Designing a Minibinder Against a Dictyostelium C2 Domain-Containing Protein

Target sequence: MSIYEDIMRAQVKQGNMGGRNGPLGYLLRDNKKKEKASKPKVQKPAKAVVTKNPFTIKLEEGTITNPTDSNGLSDPYLIIMAIKPDNSLSKVLFKSTVCKKTLTPVWNESGEFFVNDNVSTLMVELWDHDVLSKNDFIGRTIISMYSLVAGYTDNLKFYNGSENVEGTAKLTITKKEQGRF

Starting binder sequence: QLLSPAEAQEIYDAMMLQALIYYSEFGRGRNDDDDYYDSEGERQFLRFVREISDRFMEFMEEFEAALAAAQ

Computed backbone of the complex, before any changes:
């Protein structure tokens, strides 16, 4: 994990993440670097990642903290994308239905989506649908693909540029077996 | 010394929260109907999140392999 510690030290040194007294200061301990504790990254015969893994999602319910409409309500929906290796977002992998006029959406829906093997992170976003104008962004969060290996259930918290939680969504994501008869 | 899985998870969670708080404003613009907003700020944000996630996965995989080898 020396690379992980190096990234953290660089961020703290630049004043990001609260410096040496911040919540990440304990990562700046003087540890020996395990430069190649795992496989060398200079293995040039890296193969192209072509495999997509299937997942199921069950999206239950959520909350919206700050209404986006003047009437004090929202029309919330949720989308999922992947962060691709080229540091761009994928196309929408999953999009929920819209719950109309509520701050406590109840979707109770299931779906399926596919994720490439070379993806480490999903981006999850909440939006407010508007029939007469552009939809409004509510907030986002992320999920590590490591968390999905054994089945993932959480009440996700969504953020938009501050520590304030803009909404929540309870969901379960499970990796499917790719069976064939 | 290697971090424990719990410490690695705390580090990951803290870094992701910082990214969501301080960098997410560079994201998708104000509305979804124009697809994504692909600015340099957004690419830097996505790179930061992806690189941290890659390192977290590497750590967890190495820890699990070491644990399995200790059988």
């Amino acid at each position: 994990m020396s690379i992980y510690e190096d990234i953290m030290r660089a961020q703290v040194k630049q004043g990001n993440m609260g410096g040496r007294n911040g919540p990440l200061g304990y990562l700046l301990r003087d540890n020996k670097k395990k430069e190649k504790a795992s496989k060398p990254k200079v293995q040039k015969p890296a193969k192209a990642v072509v495999t997509k893994n299937p997942f199921t999602i069950k999206l239950e319910e959520g909350t919206i903290t700050n209404p986006t409409d003047s009437n004090g309500l929202s029309d919330p929906y949720l989308i999922i994308m992947a962060i691709k290796p080229d540091n761009s977002l994928s196309k929408v992998l999953f999009k929920s239905t819209v719950c109309k006029k509520t701050l406590t959406p109840v979707w109770n829906e299931s779906g399926e989506f596919f994720v490439n093997d070379n993806v480490s992170t999903l981006m999850v976003e909440l939006w407010d649908h508007d029939v007469l104008s552009k939809n409004d962004f509510i907030g986002r969060t992320i999920i590590s693909m490591y968390s999905l290996v054994a089945g993932y259930t959480d009440n996700l918290k969504f953020y938009n540029g501050s520590e304030n939680v803009e909404g929540t969504a309870k969901l379960t994501i499970t990796k499917k077996e790719q069976g064939r008869f | 010394q290697l971090l424990s899985p719990a410490e690695a998870q705390e580090i990951y969670d803290a870094m992701m929260l910082q990214a969501l708080i301080y960098y997410s404003e560079f994201g998708r613009g104000r509305n979804d109907d124009d697809d994504y907003y692909d600015s340099e700020g957004e690419r830097q944000f996505l790179r930061f999140v992806r690189e941290i996630s890659d390192r977290f996965m590497e750590f967890m995989e190495e820890f699990e392999a070491a644990l399995a080898a200790a059988q």

All structures and binding outcomes here are computed predictions, not assay results.

Design 1. The predicted effect of binder edits I11L, A19V and V49L is about neutral. Leu11 only grazes target Tyr4, which Ile11 packs against, and Leu49 keeps target Ile83 but loses Ile142. Position 19 makes no lasting contact either way. These conservative hydrophobic swaps appear tolerable, and the starting binder remains the working design.

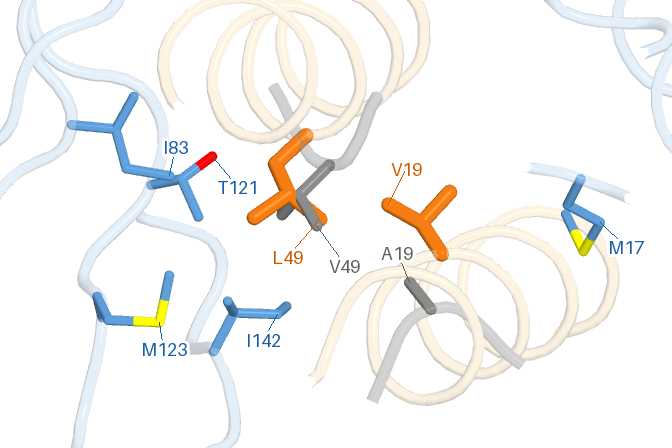
V49L and A19V with target Met17, Ile83, Met123 and Ile142, showing old side chains in gray, new ones in orange and target residues in blue. Only one of the repeated predictions is pictured each time, with dashes for its possible hydrogen bonds; some don't hold up in repeat predictions, and the text doesn't count them.

Design 2. The L20M, I21L variant shows reduced predicted binding. In the first helix, Met20 keeps leucine's contacts with target Arg140, Thr141 and Tyr159 and adds Ile142, while Leu21 still meets target Ser162 and Glu163. The binder shifts, but the contacts do not explain the decline. Both edits are dropped.

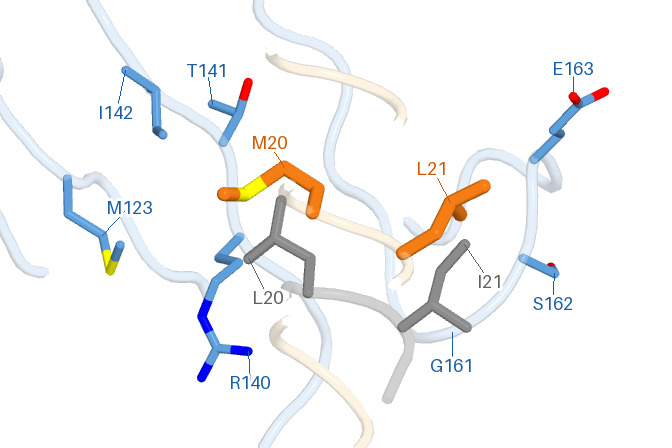
L20M and I21L with target Arg140, Thr141, Ile142, Ser162 and Glu163.

Design 3. After Y12F, L46F and R50F, modelled binding is far worse than the working design's, with no reliable placement on the target. Originally, Tyr12 rests on target Ser144, Leu46 fits against target Ile83 and Leu89, and Arg50 hydrogen-bonds to target Asn87. Phenylalanine cannot make that bond, and two new rings may crowd this patch. The edits are discarded.

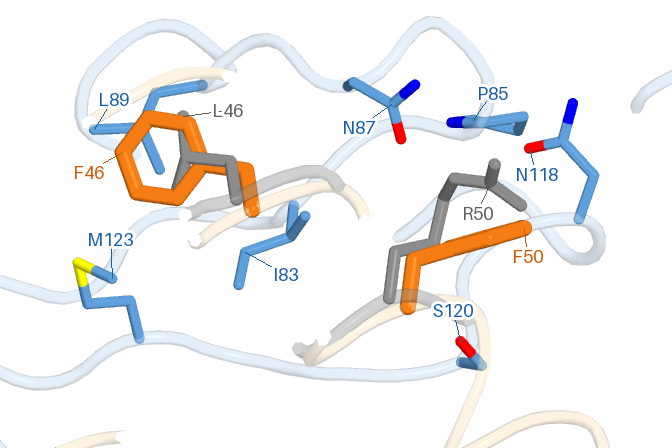
L46F and R50F with target Ile83, Pro85, Asn87 and Leu89.

Design 4. L20R, R43N and R50K likely make a much looser binder, with no dependable model of the complex. Arginine at 20 would put a positive charge beside target Arg140, and lysine may not reproduce Arg50's bond to target Asn87, which Arg43 only brushes. Either change could matter, and the working design stands.

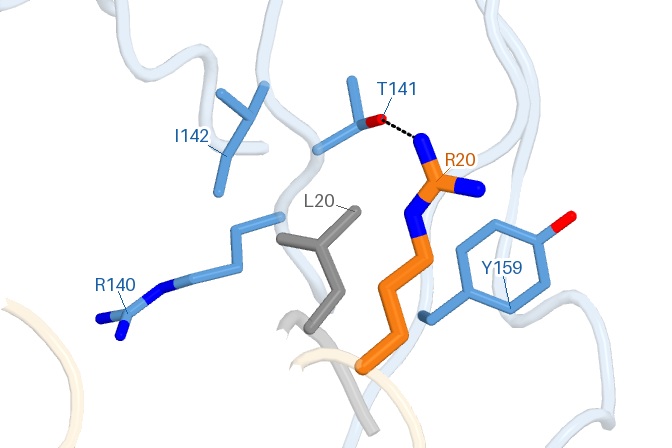
L20R with target Arg140, Thr141, Ile142 and Tyr159.

Design 5. The computed effect of L3K, I11D and M60L is detrimental. Asp11 loses isoleucine's packing on target Tyr4, plausibly because a short, charged side chain suits an aromatic surface poorly. Leu60 retains target Tyr146, though binder Phe56 loses it as the binder moves. Position 3 has no persistent contact before or after. None of the edits is kept.

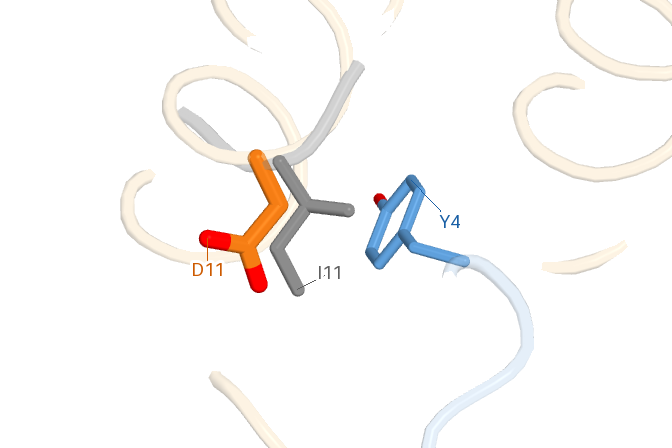
I11D and target Tyr4, with the old binder laid onto the new pose.

Design 6. The D32H, D54P variant shows greatly reduced predicted binding and cannot be placed with confidence. In the working design, loop residue Asp32 lies against target Trp127, and Asp54 hydrogen-bonds to target Ser120. Proline cannot make that bond and lacks the backbone NH a helix needs, so it may distort the second helix. Both edits are set aside.

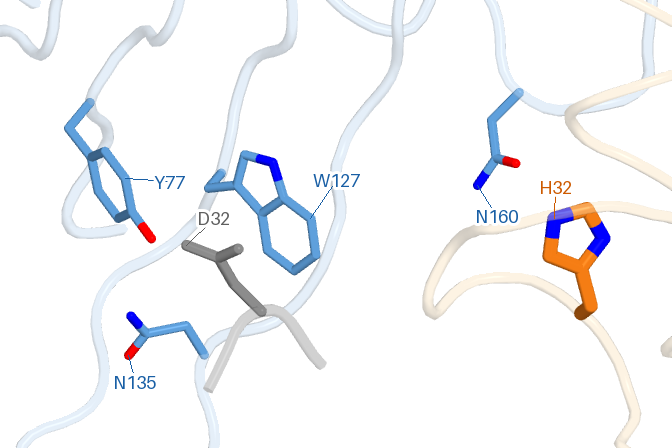
D32H with target Trp127 and Asn135, the variant laid onto the earlier design's pose.

Design 7. After L3K, A14I and E64W, predicted binding is on par with the working design's. Ile14 reaches target Tyr4 and Met8, where alanine has no stable contact, and Trp64 preserves glutamate's hydrogen bond to target Tyr146. Lys3 again finds no partner. The added packing brings no net gain, so nothing is carried forward.

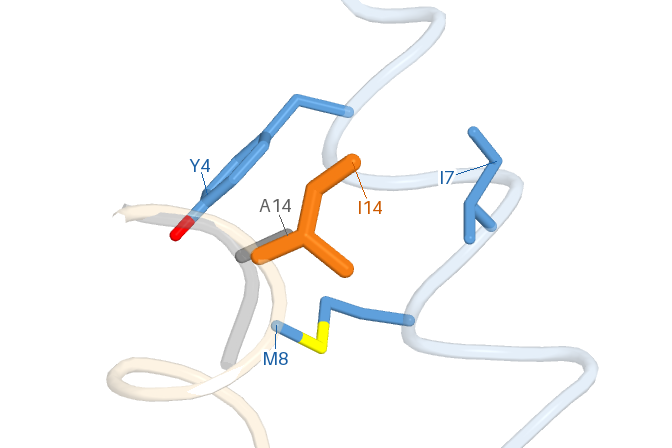
A14I with target Tyr4, Ile7 and Met8, the old binder laid onto the new pose.

Design 8. D32N, F59Y and M60I likely make the binder neither tighter nor looser. Loop position 32 trades target Trp127 for Lys134, Tyr59 begins to skim target Tyr4, and Ile60 stays on target Tyr146. Binder Glu64 loses its bond to Tyr146, which suggests that bond is dispensable. The working design is unchanged.

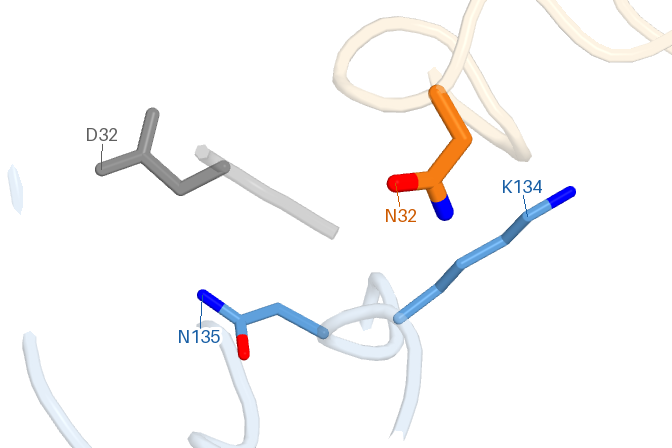
D32N with target Lys134 and Asn135, the old binder laid onto the new pose.

Design 9. The predicted effect of G27E and F45Y is severely detrimental, leaving no trustworthy binding mode. Gly27 sits just within reach of target Arg140, and Phe45 packs against target Met123 and Arg140. The loop may need glycine's flexibility, or the tyrosine hydroxyl may be buried without a partner. Neither edit is retained.

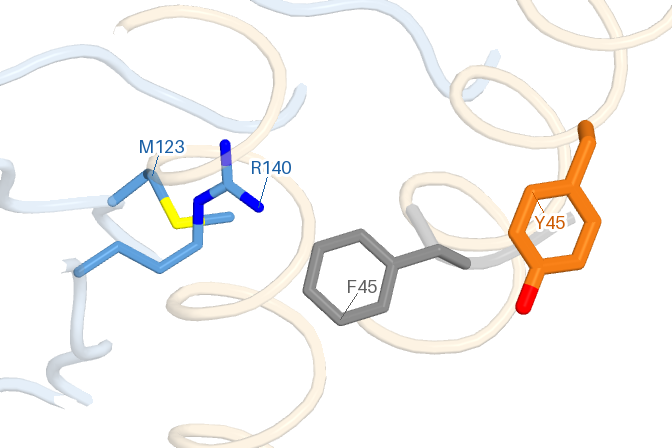
F45Y with target Met123 and Arg140, the variant laid onto the earlier design's pose.

Design 10. The L46T, D54R, E64I variant shows weaker modelled binding. Thr46 keeps target Ile83 and Leu89 and hydrogen-bonds to the Asn87 backbone, but loses leucine's packing on Asn87 and Ser88. Arg54 and Ile64 give up the bonds to target Ser120 and Tyr146. Since design 8 tolerates losing the latter, positions 46 and 54 are the likelier causes. The edits are dropped.

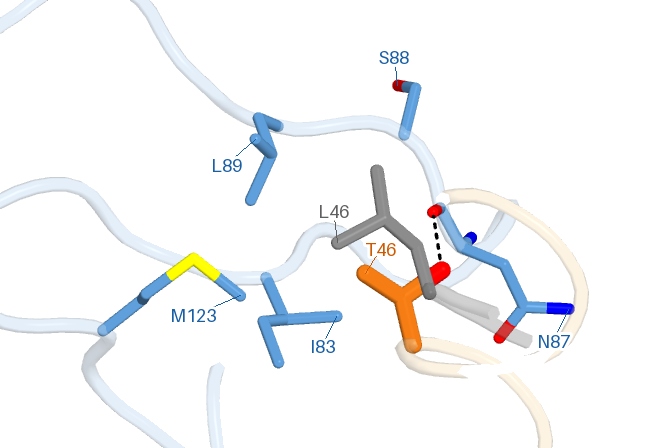
L46T with target Ile83, Asn87, Ser88 and Leu89.

Design 11. After L2P, M15L and I21V, predicted binding is better than the working design's. Leu15 packs on target Met8 as methionine does, and position 2 still has no regular contact. Val21 keeps target Ser162 and Glu163 and gains a backbone-to-backbone hydrogen bond with Ser162. The smaller side chain may let the chains approach more closely, although no edit is tested alone. This becomes the working design.

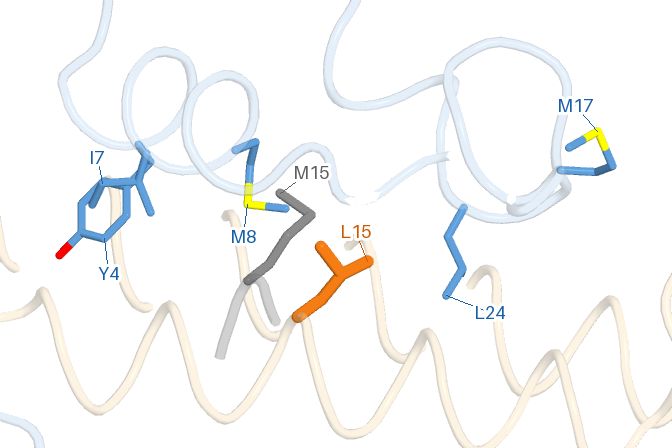
M15L with target Tyr4, Ile7, Met8 and Leu24.

Design 12. Y22R and E25R likely make a tighter binder. Tyr22 has no consistent partner, whereas Arg22 forms a salt bridge with target Asp6. Arg25 packs on target Asn160, which glutamate scarcely reaches. The binder also resettles: Leu15 exchanges target Met8 for Leu28, Gln18 and Tyr23 meet target Ile7 and Ile3 respectively, and Leu20 leaves target Arg140. The gain may reflect this repacking as well as the charge pairing. Both edits join the working design.

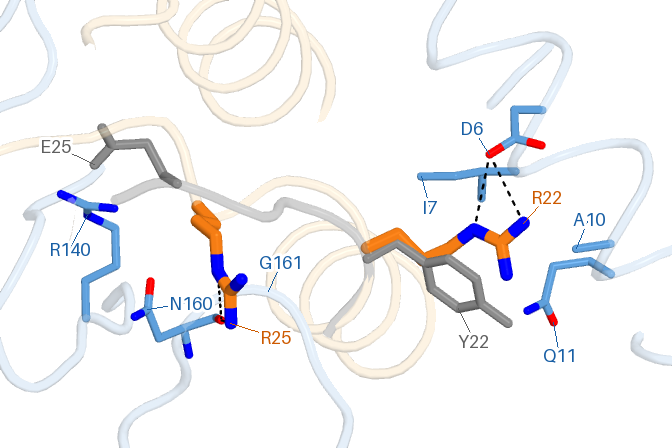
Y22R and E25R with target Asp6, Ile7, Arg140 and Asn160.

Design 13. The computed effect of L17R and E51T is roughly neutral. Arg17 loses most of leucine's contact with target Tyr159, and Thr51 lacks glutamate's hydrogen bond to target Tyr4. The Arg22 salt bridge also disappears, but binder Leu20 regains target Arg140 and forms a backbone bond with Gly161, perhaps compensating. Design 12 remains the working design.

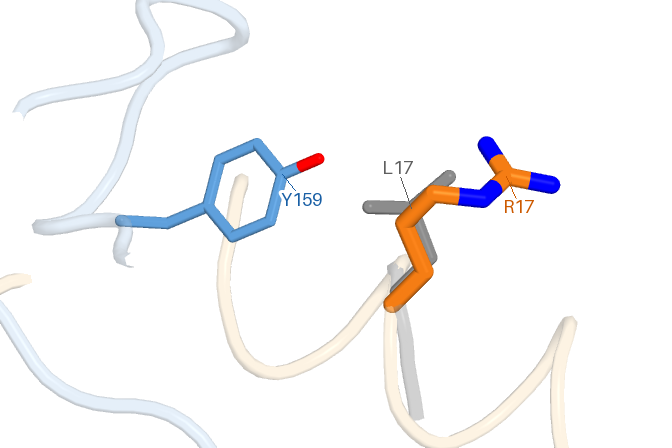
L17R with target Tyr159.

Design 14. The R47K, M57I variant shows essentially unchanged predicted binding. Lys47 rests on target Asn87 as arginine does, and Ile57 keeps target Ser120 while adding Tyr146. Both positions seem to accept similar chemistry, but the edits are not carried forward.

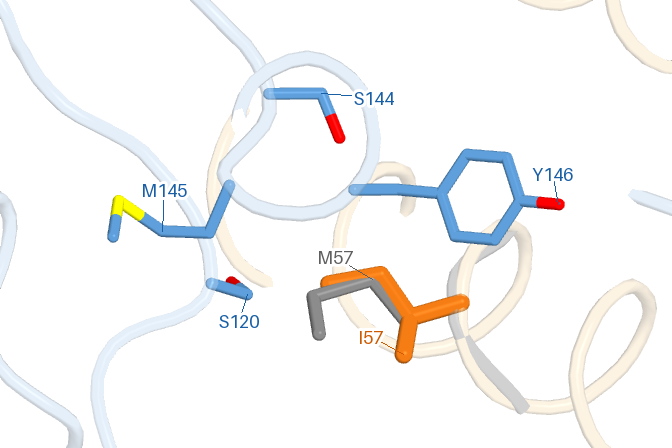
M57I with target Ser120 and Tyr146.

Design 15. After R25Q, V49H and E51H, modelled binding is far worse than the working design's, and no credible complex emerges. The replaced residues contact target Asn160, Ile83 with Thr121, and Tyr4, respectively. Position 49 tolerates leucine in design 1, so a polar ring against Ile83 is a plausible cause, though the three edits cannot be separated. They are discarded.

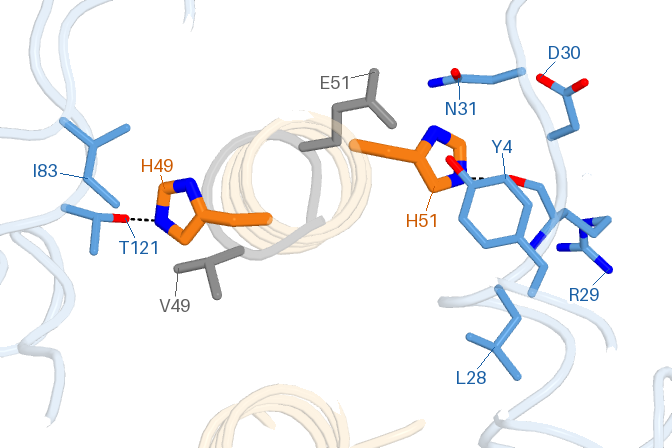
V49H and E51H with target Tyr4, Leu28, Ile83 and Thr121.

The best design overall is design 12, which carries L2P, M15L, I21V, Y22R and E25R and is predicted to bind better than the starting binder.

Final binder sequence: QPLSPAEAQEIYDALMLQALVRYSRFGRGRNDDDDYYDSEGERQFLRFVREISDRFMEFMEEFEAALAAAQ

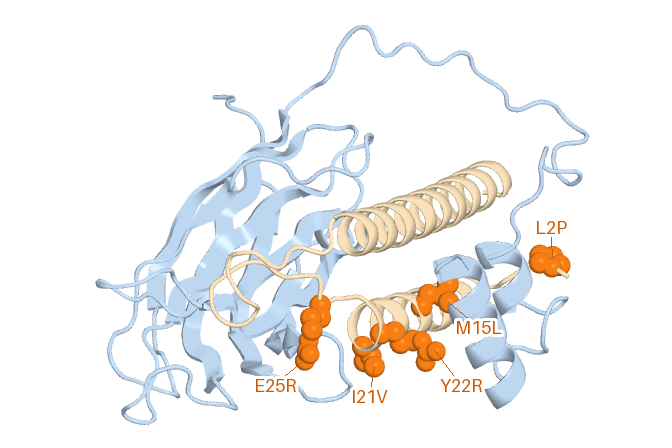
The final complex, with the target in pale blue, the binder in pale orange and side chains that differ from the start as orange spheres.

What does this target want? Along the binder's first helix, the predictions favor aliphatic side chains: Ile11 and Leu15 against target Leu24 and Leu27, Leu20 against target Thr141 and Tyr159, and a compact Val21 beside target Ser162. Arginines at 22 and 25, facing target Asp6 and Asn160, are favored as a pair.

On the second helix, the predictions favor hydrophobic Leu46 and Val49 around target Ile83, flanked by hydrogen bonds from Arg50, Ser53 and Asp54 to target Asn87, Thr121 and Ser120, respectively. Binder Phe48 packs on target Ile3, Tyr4, Ile7 and Leu28, while Phe56 and a hydrophobic residue at 60 cover target Tyr146. Positions 17, 47, 57 and 64 appear more forgiving.

The predictions argue against charge at binder positions 11 and 20, rings at 46, 49 and 50, proline within the second helix, and the G27E, F45Y pair. Because every design combines edits, these cautions are inferences about individual positions.